# Reshaping a nanobody against the copper chaperone CopZ

The target is CopZ from Burkholderiales, a member of a family of small proteins that ferry copper inside bacterial cells.

Target sequence: MKHVFTVTGMSCGHCVRAVTQAIRALDPQATVQVDLDAQRVEVESEQPRPALADAIRDEGYTVVD

Starting nanobody: EVQLVESGGGLVQPGGSLRLSCAASGFTSDDRPSSWVRQAPGKGLEWVSYINDKYGTINYADSVKGRFTISRDNSKNTLYLQMNSLRAEDTASYYCARLTRGAGYRWVWGQGTLVTVSS

Folding the sequences together gives this model.
């Protein structure tokens, strides 16, 4: 399933890697696309949406629901 | 060693209620996210409900909203699913799952409990 998140607090170049690694720790087969300028994270995963959101939150970012 | 044990399944008539329990052992305070997942006969897994009290998150699949309630008693280390207004399509094996950060970031699953909704 494809999920789109609005994520604030991604202020540095390392944020793409941090978000991608957090999602893939939860689902190693996930597809992750991060657009820093749009504040958007797109995830393709069979994990539940709230678990994906909370994985991003655990890295210190804000997920707007 | 982490372990989850479900109970409370059984045979119930349409419109009836059941409460499922999931007793957990071996988890740490960092292991907050928990879920109920079901598998109907011959079907894939469906995430039914999710709770993470670190962020105050509670979520339900659309198919069960308004009928099922997830809750957690941390003093008993037990997750619950209250199922009301049961329908034939709710017939499934119900699994609890808890996300651990032990040796990696992974869901730990129980063995499941069967719920049959039939006249």

The site on CopZ combines the helical residues Ala25, Leu26, Pro50, Ala51, Asp54, Ala55 and Asp58 with the loop residues Glu46, Gln47 and Pro48, so it is partly nonpolar and partly acidic. Every structure and binding effect here is computed, not measured.

Residues are numbered sequentially along each chain, without an antibody scheme. Each mutant is built from and compared with the template, the best design so far.

## Lys55 and Tyr57

The binder gets lysine in place of Tyr55 and tyrosine in place of Thr57, both in CDR2. Tyr55 lies against the target's Asp54, Arg57 and Asp58 and hydrogen-bonds to Asp58, while Thr57 only grazes the target's Pro50, Asp54 and Arg57.

The pair renders the binder far less sticky in the prediction. No reliable pose emerges, and either replacement could be responsible.

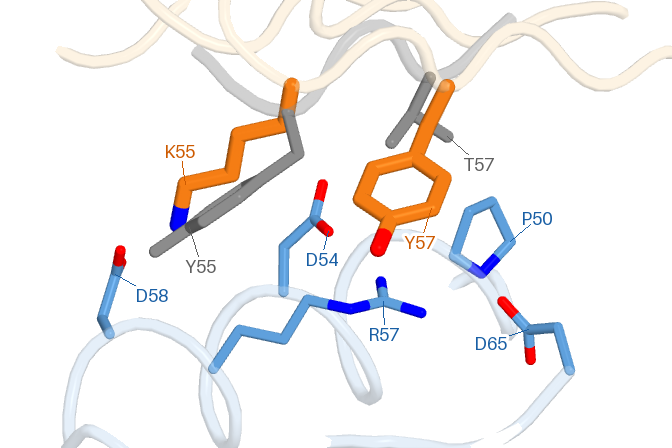
Binder Lys55 and Tyr57 overlaid on the template's pose near target Asp54, Arg57 and Asp58, with old side chains gray, new ones orange and target residues blue. Throughout, dashed lines are the polar contacts of just the one model drawn; the text goes by what most predictions agree on, which may be fewer bonds.

## Arg52 and Tyr57

This mutant has arginine in place of Asn52, again with tyrosine in place of Thr57. The binder's Asn52 touches and hydrogen-bonds to the target's Asp54.

The replacements are expected to leave the binder holding CopZ much less tightly, with no settled pose. Arginine complements aspartate in charge but may be too long here, though the tyrosine clouds that reading.

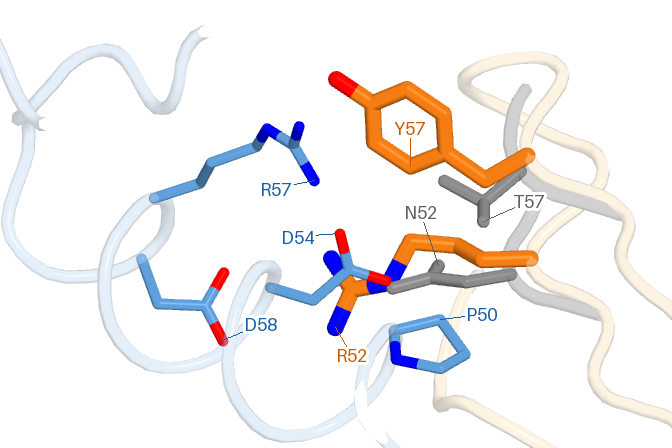
Binder Arg52 and Tyr57 overlaid on the template's pose beside target Pro50, Asp54, Arg57 and Asp58.

## His50

Here the binder carries histidine in place of Tyr50. This CDR2 tyrosine rests on the target's Pro50, Ala51 and Asp54 and hydrogen-bonds to Asp54.

Predicted engagement falls sharply, and the complex cannot be modelled with confidence. The smaller, more polar histidine likely cannot both cover the nonpolar surface and reach the carboxylate.

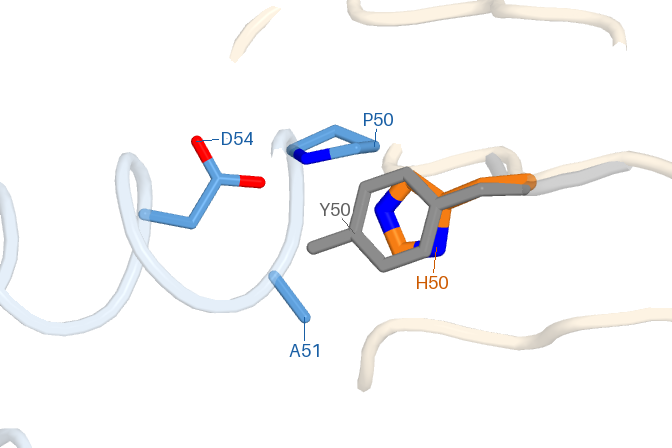
Binder His50 overlaid on the template's pose with target Pro50, Ala51 and Asp54.

## Phe50, Leu55, Ser57 and Leu101

The binder takes phenylalanine in place of Tyr50, leucine in place of Tyr55, serine in place of Thr57 and leucine in place of Arg101. The tyrosines hydrogen-bond to the target's Asp54 and Asp58 respectively, Thr57 sits at the rim, and Arg101 in CDR3 forms a salt bridge with Asp58.

The mutant is modelled as far less sticky and has no dependable pose. Stripping polar partners from both target aspartates is a plausible cause.

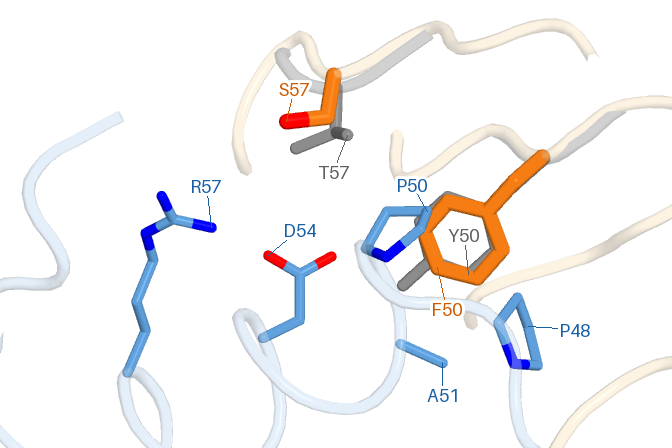
Binder Phe50 and Ser57 overlaid on the template's pose near target Pro50, Ala51, Asp54 and Arg57.

## Asn57

The sole replacement is asparagine in place of the binder's Thr57, which just brushes the target's Pro50, Asp54 and Arg57.

It is predicted to leave the binder attached less tightly, and the pose becomes uncertain. Such faint contacts do not explain the loss. The starting design remains the template.

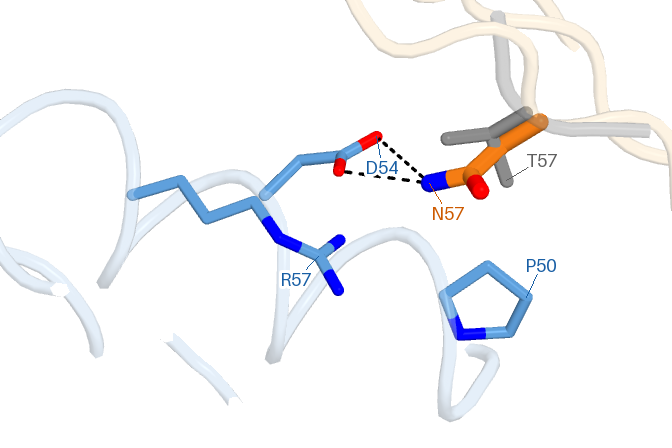
Asparagine in place of binder Thr57, with target Pro50, Asp54 and Arg57.

## Phe29, Tyr32, Ala33 and Leu100

The binder's CDR1 receives phenylalanine in place of Ser29, tyrosine in place of Arg32 and alanine in place of Pro33, and its CDR3 gets leucine in place of Thr100. None of the old residues touches CopZ steadily.

Computed engagement improves, and this mutant becomes the template. The binder's Tyr32 now hydrogen-bonds to the target's Asp58, as does its unchanged Tyr105. Hydroxyls suit a carboxylate, but the other replacements may help by shaping the loops, so the credit is shared.

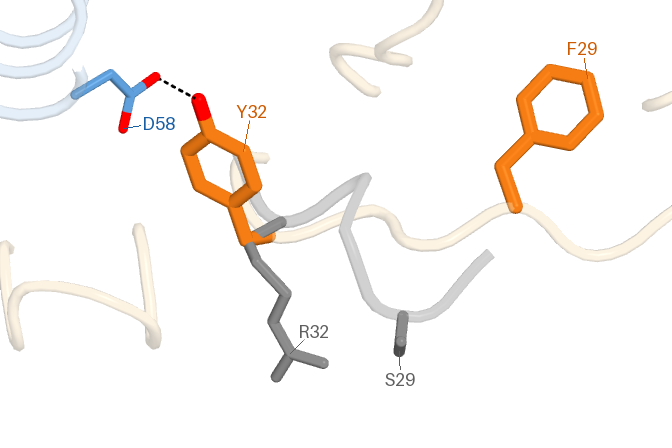
Tyrosine in place of binder Arg32 and phenylalanine in place of Ser29, with target Asp58.

## Asp34 and Thr55

Next come aspartate in place of the binder's Ser34, which has no steady contact, and threonine in place of Tyr55, which lies along the target's Asp54, Arg57 and Asp58 and hydrogen-bonds to the latter two.

The pair renders the binder stickier in the prediction, and both are kept. Neither new residue holds a contact. The binder's Trp107 gains packing on the target's Pro48, while its Tyr50 and Asn52 stop packing on Asp54 and its Lys54 loses a salt bridge to Asp58. These shifts hardly explain the gain, but Tyr55 appears dispensable despite its many contacts.

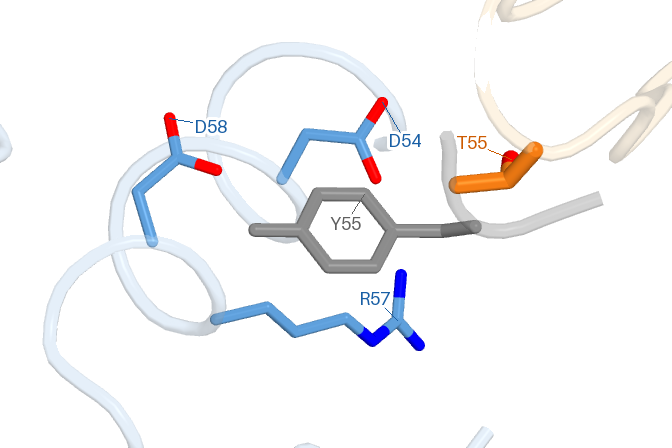
Threonine in place of binder Tyr55, with target Asp54, Arg57 and Asp58.

## Ile57 and Arg103

This mutant puts isoleucine in place of the binder's Thr57 and arginine in place of its Ala103. Neither position is in steady contact in this template.

The mutant is predicted to bind more tightly, and takes over as the template. The new side chains also lack steady contacts, but the binder's Tyr50 and Arg101 pick up packing on the target's Asp54, and its Tyr105 on Ala55. Isoleucine might brace the CDR2 strand, or arginine might favor the acidic surface from a distance.

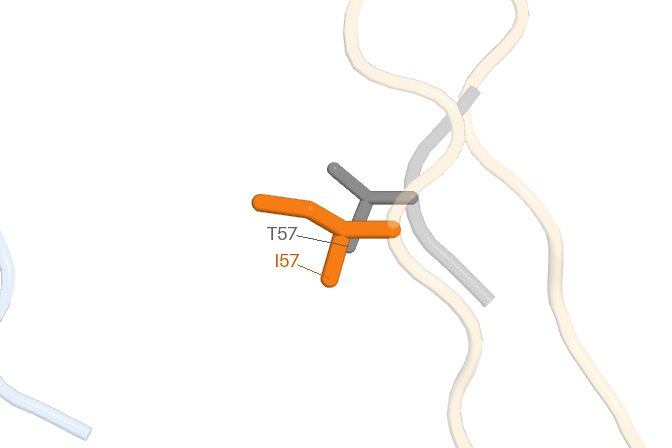
Isoleucine in place of binder Thr57, with no target residue near enough to draw.

## Leu101 and Trp105

The binder's CDR3 gets leucine in place of Arg101 and tryptophan in place of Tyr105. Arg101 touches the target's Asp54 and pairs with Asp58. Tyr105 covers the target's Ala25, Leu26 and Ala55 and hydrogen-bonds to Asp58.

Modelled engagement drops steeply, so both are discarded. Leu101 loses touch with CopZ, while Trp105 spreads over the target's Ala25, Leu26, Asp54, Ala55 and Asp58 without a hydrogen bond. Broader packing apparently cannot repay the lost polar bonds to Asp58.

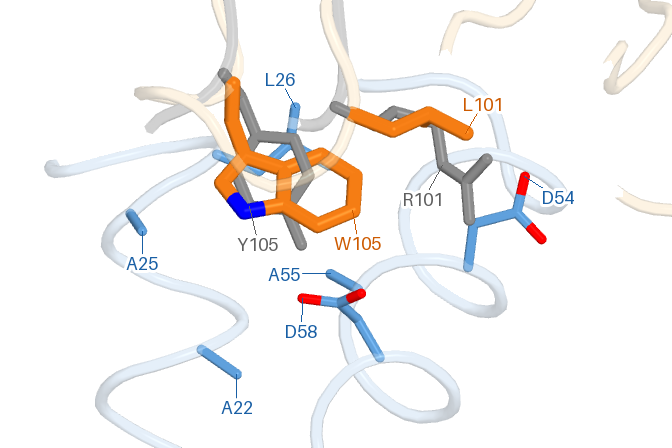
Binder Trp105 and Leu101 with target Ala25, Leu26, Asp54, Ala55 and Asp58.

## Asn50, Gly99, Arg105 and Gln107

The binder has asparagine in place of Tyr50, glycine in place of Leu99, arginine in place of Tyr105 and glutamine in place of Trp107. The old side chains cover the target's Ala25, Leu26, Pro48, Pro50, Ala51 and Ala55, and hydrogen-bond to Gln47, Asp54 and Asp58.

The set renders the binder far less sticky by prediction, with no credible pose. Most of its nonpolar contact surface disappears at once, which likely accounts for the loss.

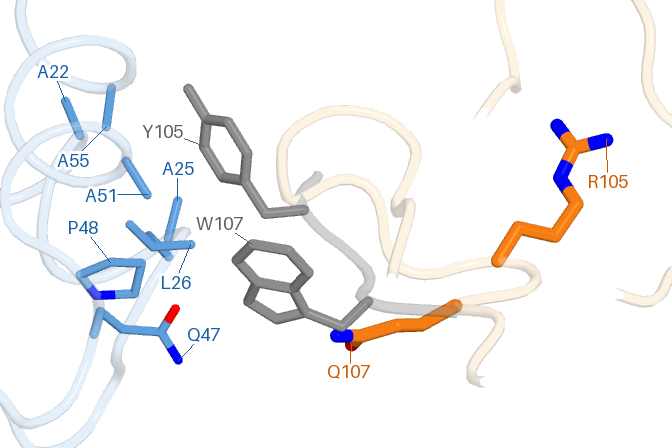
Binder Arg105 and Gln107 overlaid on the template's pose near target Ala25, Leu26, Gln47 and Pro48.

## Ile50 and Arg105

Here the binder carries isoleucine in place of Tyr50 and arginine in place of Tyr105. Each tyrosine covers nonpolar surface and bonds to a target aspartate, Asp54 and Asp58 respectively.

Binding is expected to be much looser, and no clear pose forms. Isoleucine offers no hydroxyl and arginine is a poor match for the target's Leu26, so either could be the cause.

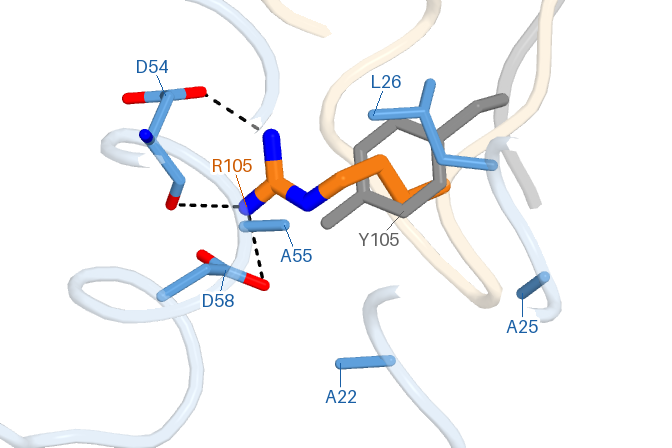
Arginine in place of binder Tyr105, with target Ala25, Leu26, Asp54 and Asp58.

## Ile53

This mutant has isoleucine in place of the binder's Asp53, a CDR2 residue with no steady contact.

Predicted engagement rises, making this the new template. Ile53 holds no contact either, but the binder's Tyr32 settles against the target's Asp54 and Asp58 and renews a lapsed hydrogen bond to Asp58. The binder's Arg101 lets go of Asp54, and its Tyr105 of Ala55 and Asp58. Removing a negative charge may ease repulsion from the acidic helix, or the loop may simply sit differently.

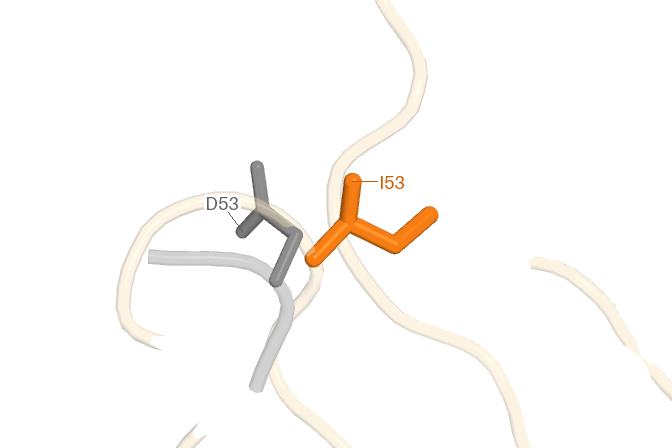
Isoleucine in place of binder Asp53, with no target residue within drawing range.

## Leu105

The binder gets leucine in place of Tyr105, whose ring now rests on the target's Ala25 and Leu26.

This alone renders it far less sticky in the model. Leu105 lies against the target's Asp54, Ala55 and Asp58 instead. The binder also loses Tyr32's bond to Asp58, Leu99's contact with Leu26 and Trp107's packing on Pro48. The tyrosine seems to seat the whole interface in a way that a smaller nonpolar side chain cannot.

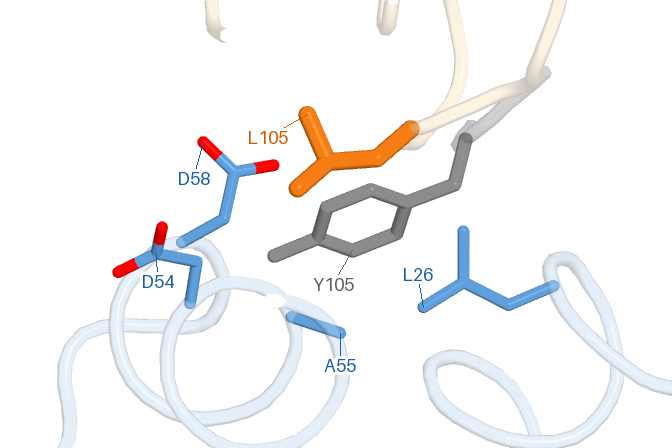
Leucine in place of binder Tyr105, with the old binder overlaid on the new pose near target Leu26, Asp54, Ala55 and Asp58.

## Phe52

The replacement is phenylalanine in place of the binder's Asn52, which hydrogen-bonds to the target's Asp54.

It is predicted to leave the binder gripping far less tightly, without a trustworthy pose. The ring cannot supply that bond and may crowd the helix, as the earlier arginine may have done.

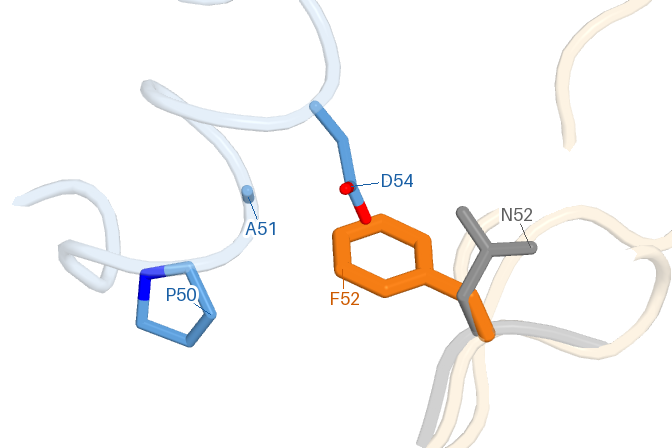
Binder Phe52 overlaid on the template's pose with target Pro50, Ala51 and Asp54.

## Arg32, Gln52, Arg99 and Leu105

The binder takes arginine in place of Tyr32, glutamine in place of Asn52, arginine in place of Leu99 and leucine in place of Tyr105. Tyr32 and Asn52 bond to the target's Asp58 and Asp54 respectively, while Leu99 and Tyr105 meet its Leu26.

Computed engagement is greatly reduced and the pose is unresolved. Leu105 is already costly alone, so little can be inferred about the rest.

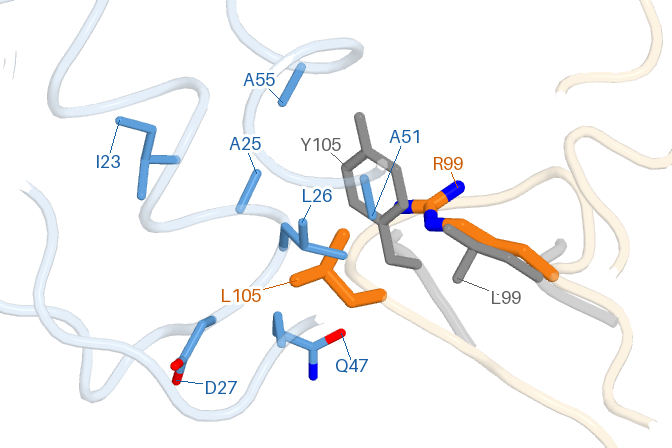
Binder Leu105 and Arg99 overlaid on the template's pose near target Ala25, Leu26, Gln47 and Ala55.

## Ile32 and Lys105

This mutant has isoleucine in place of the binder's Tyr32, which lies on the target's Asp54 and Asp58 and bonds to the latter, and lysine in place of Tyr105, which covers the target's Ala25 and Leu26.

The pair renders the binder much less sticky in the prediction, with no convincing pose. The likely problem is a double mismatch: a nonpolar group facing acids and a charge facing nonpolar surface.

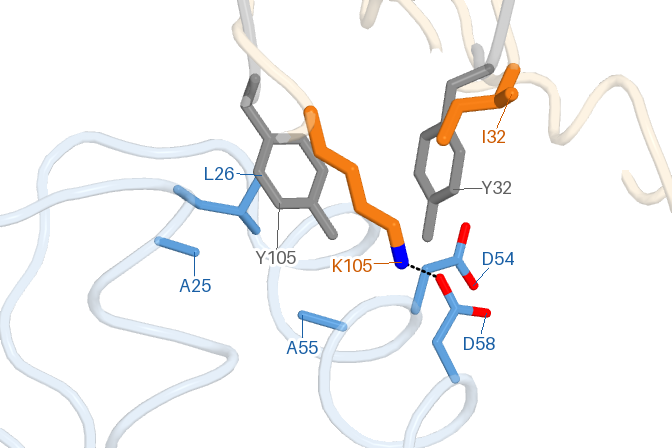
Binder Lys105 and Ile32 with target Ala25, Leu26, Asp54 and Asp58.

## What CopZ wants from a binder

The best design is the Ile53 mutant, which also carries Phe29, Tyr32, Ala33, Asp34, Thr55, Ile57, Leu100 and Arg103. It has a confidently modelled interface and is predicted to bind far better than the start.

Final nanobody: EVQLVESGGGLVQPGGSLRLSCAASGFTFDDYADSWVRQAPGKGLEWVSYINIKTGIINYADSVKGRFTISRDNSKNTLYLQMNSLRAEDTASYYCARLLRGRGYRWVWGQGTLVTVSS

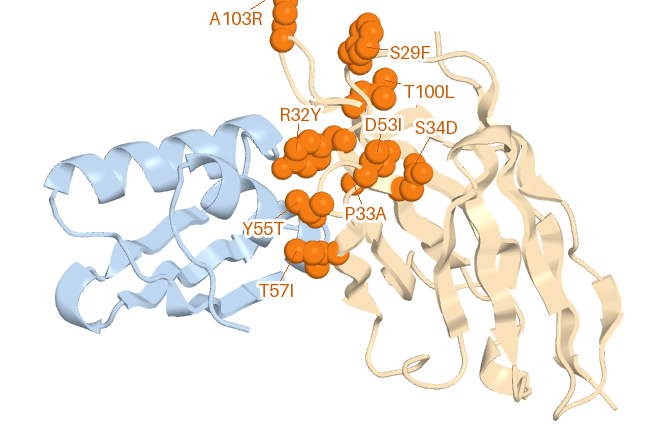
The final complex, with CopZ pale blue, the binder pale orange and side chains that differ from the start as orange spheres.

The predictions favor polar partners for the target's aspartates. The binder's Tyr50 and compact Asn52 hydrogen-bond to Asp54, while its Tyr32 and positively charged Arg101 engage Asp58.

They also favor large, mostly nonpolar side chains over the rest of the site. The binder's Tyr105 and Leu99 cover the target's Leu26, and Tyr105 also meets Ala25. Its Trp47 and Trp107 flank the target's Pro48, with Trp107 bonding to Gln47. Its Tyr50 rests on the target's Pro50 and Ala51, with its Asn59 also touching Pro50.

The modelled results argue against replacing the binder's Tyr50, Asn52 or Tyr105, each of which fails to tolerate a lone replacement. Grouped replacements also caution against putting charge over the target's Leu26 or stripping Asp58 of its partners. The predicted gains come largely from positions outside direct contact, including the removal of the binder's acidic Asp53, while those core residues stay in place.